# Side-chain swaps in a minibinder against an MjaI family endonuclease

The target was an MjaI family restriction endonuclease, or possibly one domain of it.

Target sequence: MIRRTFDGYQTERKTIYEQLQKILGVEIKPAPDEWDRVYNVDFYIEVNNKFIGIQIKPSTFEHAPDYERKWREIYKESHKKFTENFGGRVFIILSVKKDNKKEILNKEVIEEIRKEIEFLKKNL

Its binding site centred on a helix bearing Y67, K70, W71 and I74. Beside this lay K57, P58, the loop that follows them, and the strand lysines K97 and K102.

The starting design was a 65-residue minibinder: SVEEIIRLSKEIRSWFRQIPRQLRALRRGEGDREDNIEIIADYFMYVAHDAKRIVELLERIRRGQ

Co-folded model of the target and the binder:
Amino acid sequence: MIRRTFDGYQTERKTIYEQLQKILGVEIKPAPDEWDRVYNVDFYIEVNNKFIGIQIKPSTFEHAPDYERKWREIYKESHKKFTENFGGRVFIILSVKKDNKKEILNKEVIEEIRKEIEFLKKNL
Amino acid sequence: SVEEIIRLSKEIRSWFRQIPRQLRALRRGEGDREDNIEIIADYFMYVAHDAKRIVELLERIRRGQ
């Protein structure tokens, strides 16, 4: 698996995470190297001393029908371990390039993240 | 089961259908270079994941499970 380093925070990933930050109204931070290597988490949101993980994967509009499902299958165990250790779910964001700009392909995930934020706020 | 192996084999074919498309895009300099490299590697990882599962299922069949 090819993965960009934590220290190599890139302009294209900045665009997606900035979009999420604006829409959700929360601070999103780059993950430490260990979270990236061990749990496949690129960014995180801290809520009541628990951490929501965000993994950004590039895609195309014409991806294979099972592309997103396969990601969830492959990363299921590492994301489960993240949740066990840090309290929040890990969400996968599919990024596509359109008109020289990065967009979130699976926009429904944004509401899922919002629900997780509210859930963690209520349960300390 | 043999039926699950057949399904996984069809999945592998689906991933390989995408790989030449992405390789041609990379060669032509289309889109984002780093994204294209990652997408190509990801499809190969899907192939490897499915292949490993197929080997595991075949070993279960040999053991009578």

The binder's second helix supplied most of the contacts, with support from the first helix and the connecting loop. All structures and binding effects described here were inferred by computation, not observed in experiments. Each mutant was compared with the parent sequence, meaning the best design up to that point.

## The rim and the surface around target P58

The first swap was Q18R, in the binder's first helix, where the glutamine hydrogen-bonded to the backbone of target E62 and touched A64. The predicted verdict was an equivalent binder, and the parent sequence stayed. The arginine rested on target H63 and formed a salt bridge with D66, apparently trading the old contacts for others of similar worth.

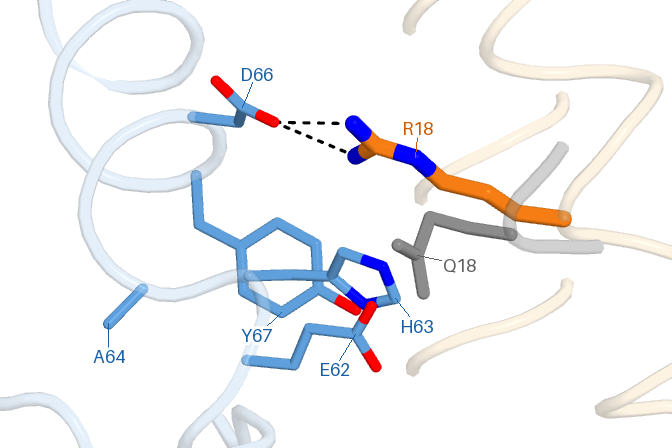
Q18R with the old side chain in gray, the new one in orange, and target residues including E62, H63 and D66 in blue. Dashes in these pictures mark polar contacts in a single prediction; the description keeps to bonds found in a majority of the models.

E34D shortened a second-helix acid that only grazed target R4. When introduced, it had no appreciable effect on modelled binding and was not kept. The aspartate sat near the like-charged target E12, while binder D32 gained a possibly compensating salt bridge with target K97.

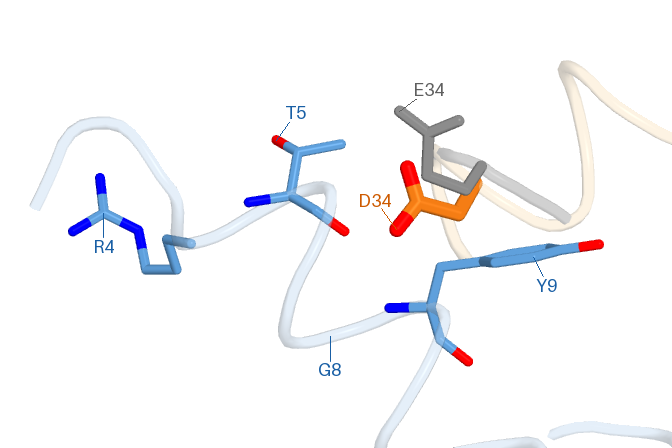
E34D beside target R4, T5, G8 and Y9.

I39L moved the branch point of a second-helix side chain lying against target P58 and S59. With this swap, affinity was expected to stay put, and isoleucine was retained. The leucine leaned on target Y67 instead, suggesting that a similarly sized aliphatic residue could find comparable packing nearby.

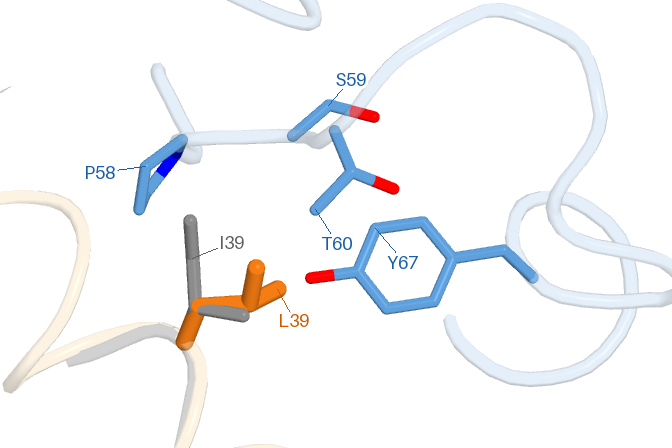
I39L with target P58, S59, T60 and Y67.

D35T removed an acid early in the second helix that touched target P58 and paired with K102. In this mutant, the computed association was far weaker than in the parent sequence. No reliable binding arrangement emerged. The loss of charge pairing was a plausible cause, as was threonine's poor fit to helices.

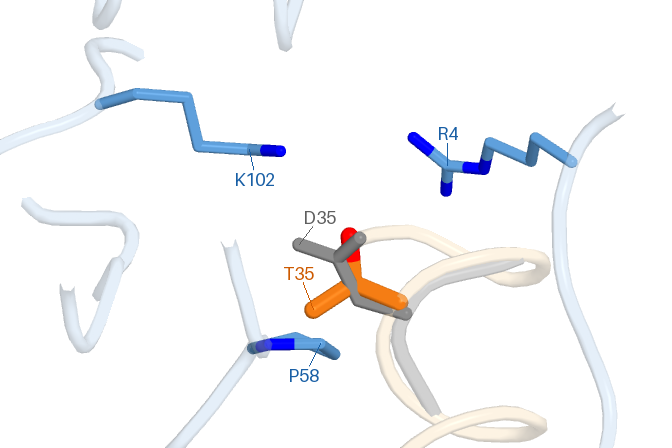
D35T overlaid on the parent's pose, near target R4, P58 and K102.

E34H put an imidazole ring in place of the glutamate that skimmed target R4. The swap was predicted to be neutral for binding and was set aside. Histidine made no lasting target contact, which, together with E34D, implied that this position contributed little.

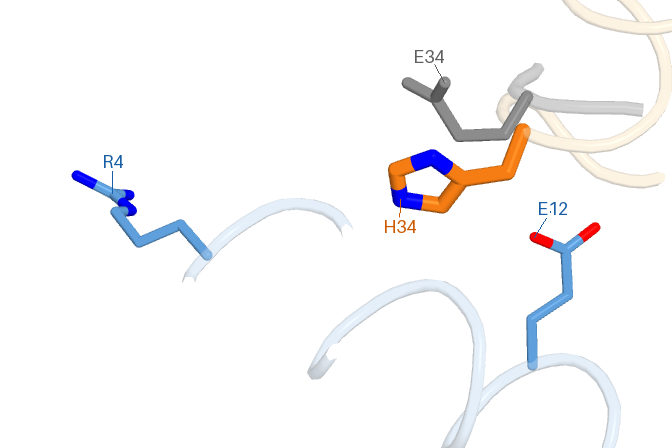
E34H with target R4 and E12.

## The face of the second helix

D42P replaced an aspartate that formed a salt bridge with target K57 and lay against W71. The mutant was computed to be an impaired binder, and its placement on the target was uncertain. Proline lacks the backbone amide hydrogen that a helix needs, so it probably distorted the main binding helix.

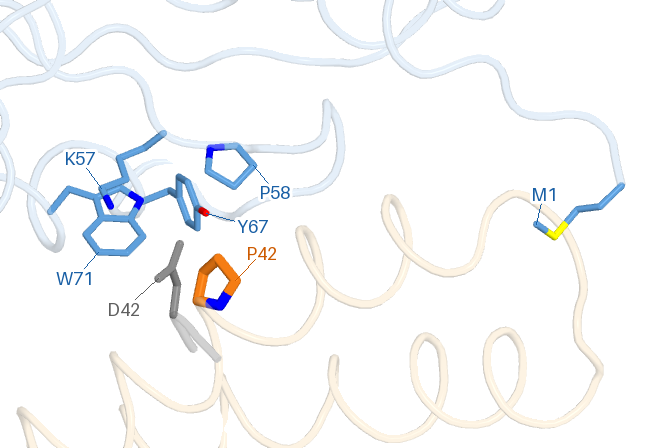
D42P with target K57, P58, Y67 and W71.

D50L exchanged the acid paired with target K70 for a hydrophobic residue. Introducing it impaired predicted binding. No dependable complex was obtained, but leucine cannot pair with a lysine's charge, so the missing salt bridge was a likely contributor.

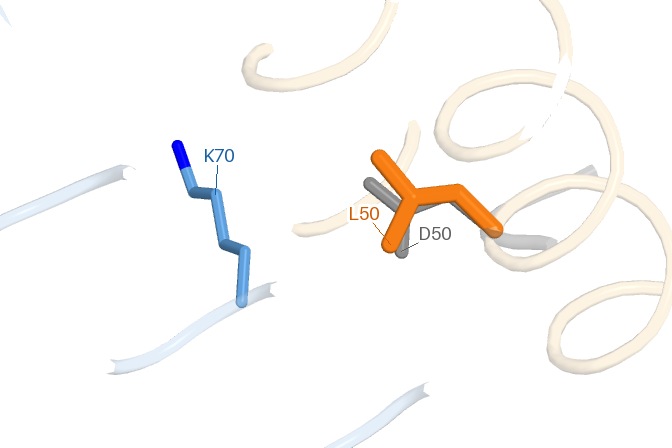
D50L beside target K70.

I39W placed a large indole where isoleucine met target P58 and S59. In this case, affinity was expected to fall sharply. The mutant could not be positioned with confidence. Because leucine had been tolerated, excess bulk against the target loop seemed the likeliest explanation.

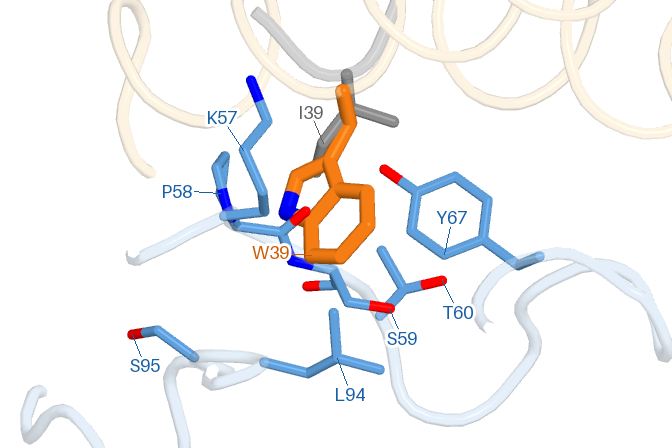
I39W superimposed on the parent's pose, with target P58, S59, T60 and Y67.

Y46F, made on the still unchanged starting design, removed a hydroxyl from a ring nestled among target Y67, K70, W71 and I74. The tyrosine had also hydrogen-bonded to target W71 and the backbone of Y67. Modelled binding was far stronger than in the parent sequence, and Y46F was carried forward.

Phenylalanine kept the same packing partners without the hydrogen bonds, and binder D42 gained packing and a hydrogen bond with target Y67. This largely nonpolar pocket may have preferred a plain ring because burying a hydroxyl means stripping away its water, a cost that hydrogen bonds do not always repay.

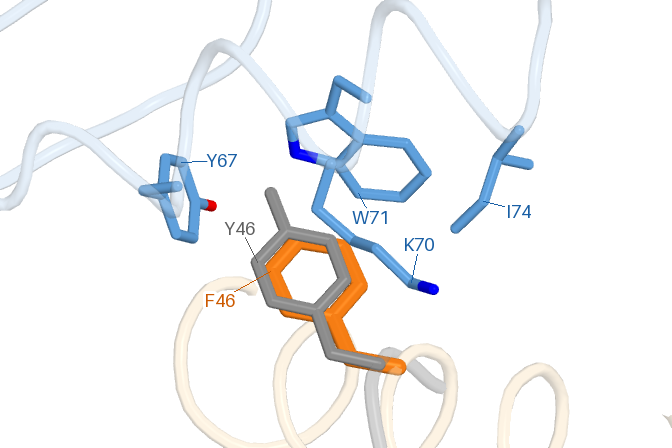
Y46F among target Y67, K70, W71 and I74.

## The target helix and its neighbouring loop

Q18R was next applied to the Y46F parent sequence, in which the glutamine had no persistent target contact. The swap was neutral for predicted binding and was not adopted. Arginine hydrogen-bonded to target H63 and paired with D66, while binder D42 lost its bridge to target K57. As before, polar contacts at the rim seemed to bring little net gain.

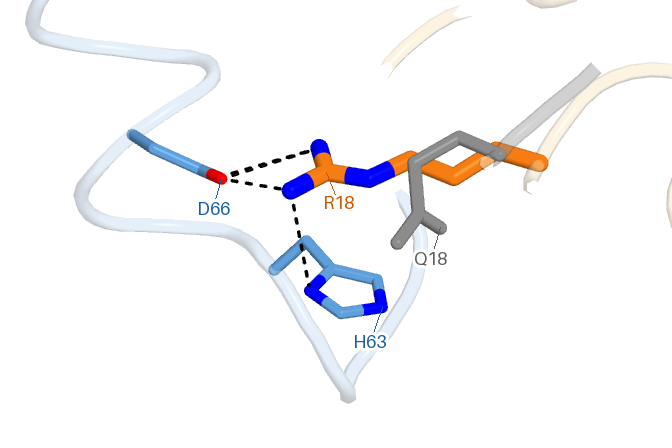
Q18R with target H63 and D66.

F46E substituted a carboxylate for the ring that contacted target Y67, K70, W71 and I74. The computed verdict was a severely impaired binder, with no credible bound arrangement. Despite the nearby lysine, glutamate probably sacrificed aromatic packing and was costly to bury, consistent with the advantage of phenylalanine over tyrosine.

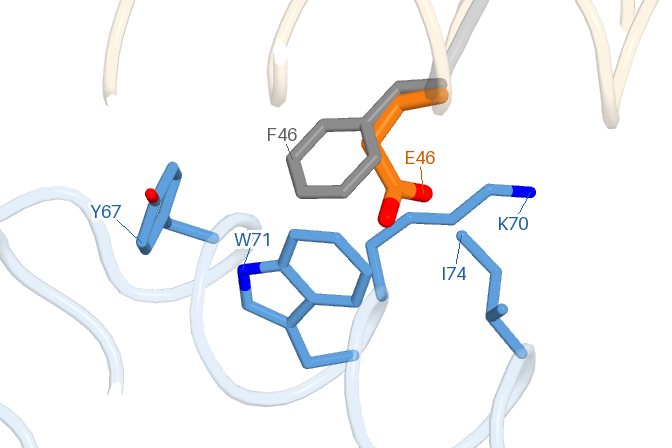
F46E laid onto the parent's pose, among target Y67, K70, W71 and I74.

H49Y enlarged a second-helix residue that hydrogen-bonded to target K70 and rested against K70, E73 and I74. Its introduction left modelled binding essentially unchanged, so histidine stayed. Tyrosine kept contact with target E73 and I74 but not K70, suggesting that this hydrogen bond was dispensable when a ring still covered the surface.

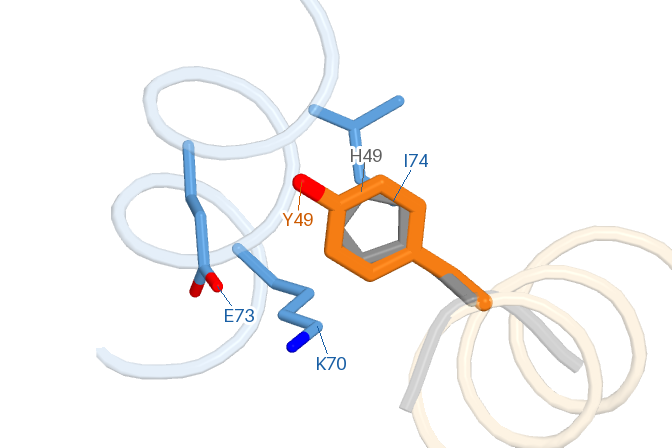
H49Y next to target K70, E73 and I74.

D42M replaced the aspartate that now paired with target K57, hydrogen-bonded to Y67 and touched both Y67 and W71. Affinity was predicted to hold steady, and the swap was not retained. Methionine contacted only target W71, while binder W15 gained packing with target A64 and Y67. This tolerance suggested that proline had acted through the backbone more than through the loss of charge.

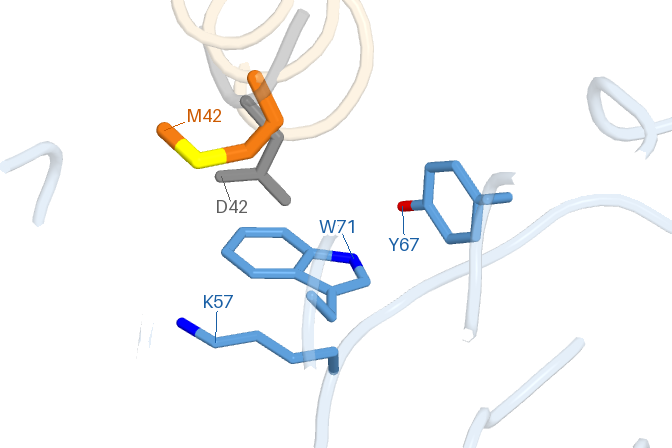
D42M with target K57, Y67 and W71.

I39Q introduced an amide where isoleucine covered target P58 and S59. In this mutant, computed binding was weaker than in the parent sequence. Glutamine hydrogen-bonded to target T60 and touched F61 and Y67, but binder E38 and D42 both lost their bridges to target K57. The new contacts apparently did not make up for an aliphatic side chain and the neighbouring charge pairs.

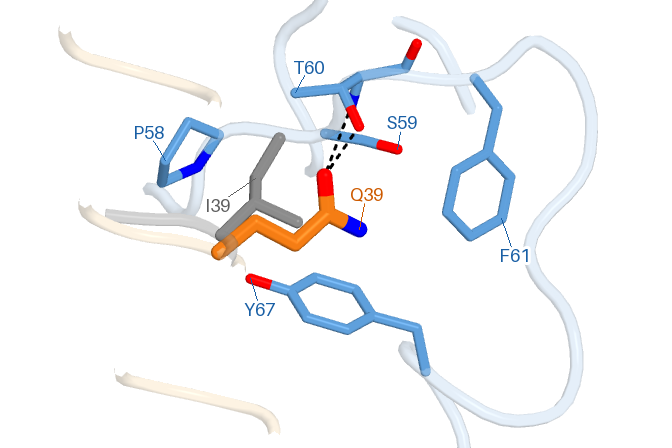
I39Q alongside target P58, S59, T60, F61 and Y67.

W15S removed a large first-helix ring that lay across target D66 and K70. The swap was predicted to be unfavorable for binding. Serine made no stable target contact, and binder H49 also lost its hold on target K70. The tryptophan may therefore have helped position that lysine as well as covering it.

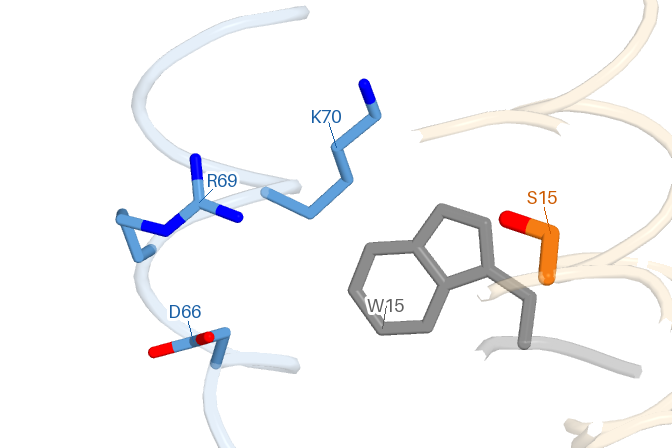
W15S opposite target D66, R69 and K70.

Y43L put a smaller aliphatic residue in place of a second-helix tyrosine that leaned on target Y67. The predicted verdict was a greatly improved binder, and the swap was kept. Leucine still touched target Y67, which gained packing from binder W15 and I39 and a hydrogen bond from binder Q18. Binder D42 lost its contacts with target K57 and Y67. The smaller side chain probably let target Y67 settle between the two binder helices.

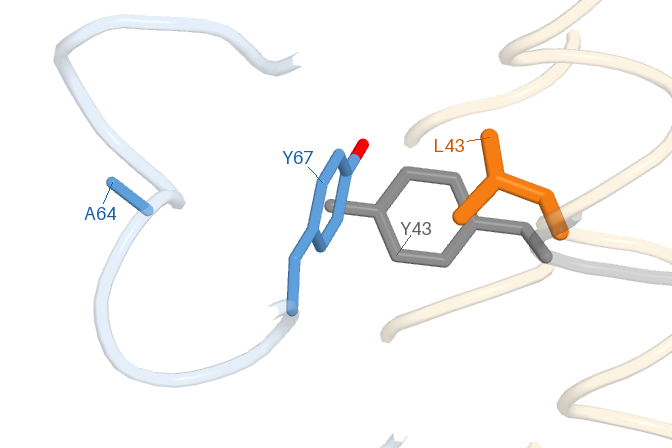
Y43L with target A64 and Y67.

## The interface as a whole

The best design overall combined Y46F and Y43L. It was predicted to bind far better than the starting design, and its interface was modelled with confidence.

Final sequence: SVEEIIRLSKEIRSWFRQIPRQLRALRRGEGDREDNIEIIADLFMFVAHDAKRIVELLERIRRGQ

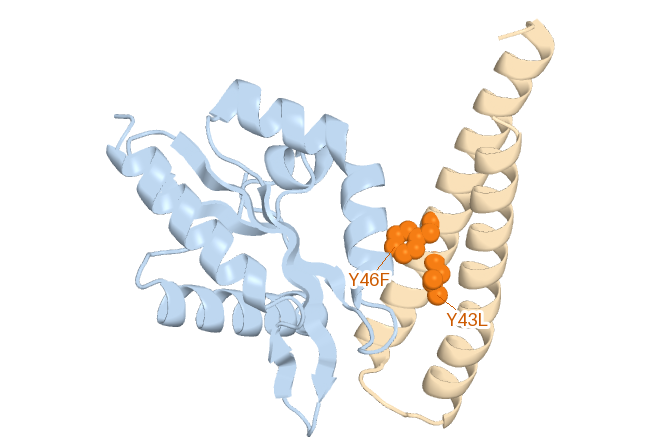
The final complex, with the target in pale blue, the binder in pale orange, and binder L43 and F46 as orange spheres.

The predictions favored a nonpolar core fitted around target Y67, W71 and I74. On the binder, this meant phenylalanine at position 46, a compact leucine at 43, a medium-sized aliphatic residue at 39 and a large ring at 15. They also favored flanking acids at binder positions 35 and 50, facing target K102 and K70, although each was tested by only one swap.

Binder positions 18, 34 and 49 accepted the alternatives tried without predicted gain, as did 42 with methionine. The predictions argued against charge at 46, a bulky or polar residue at 39, a small one at 15, proline within the binding helix, and removal of either flanking acid. Overall, they favored well-fitted hydrophobic packing at the centre over extra polar contacts at the rim.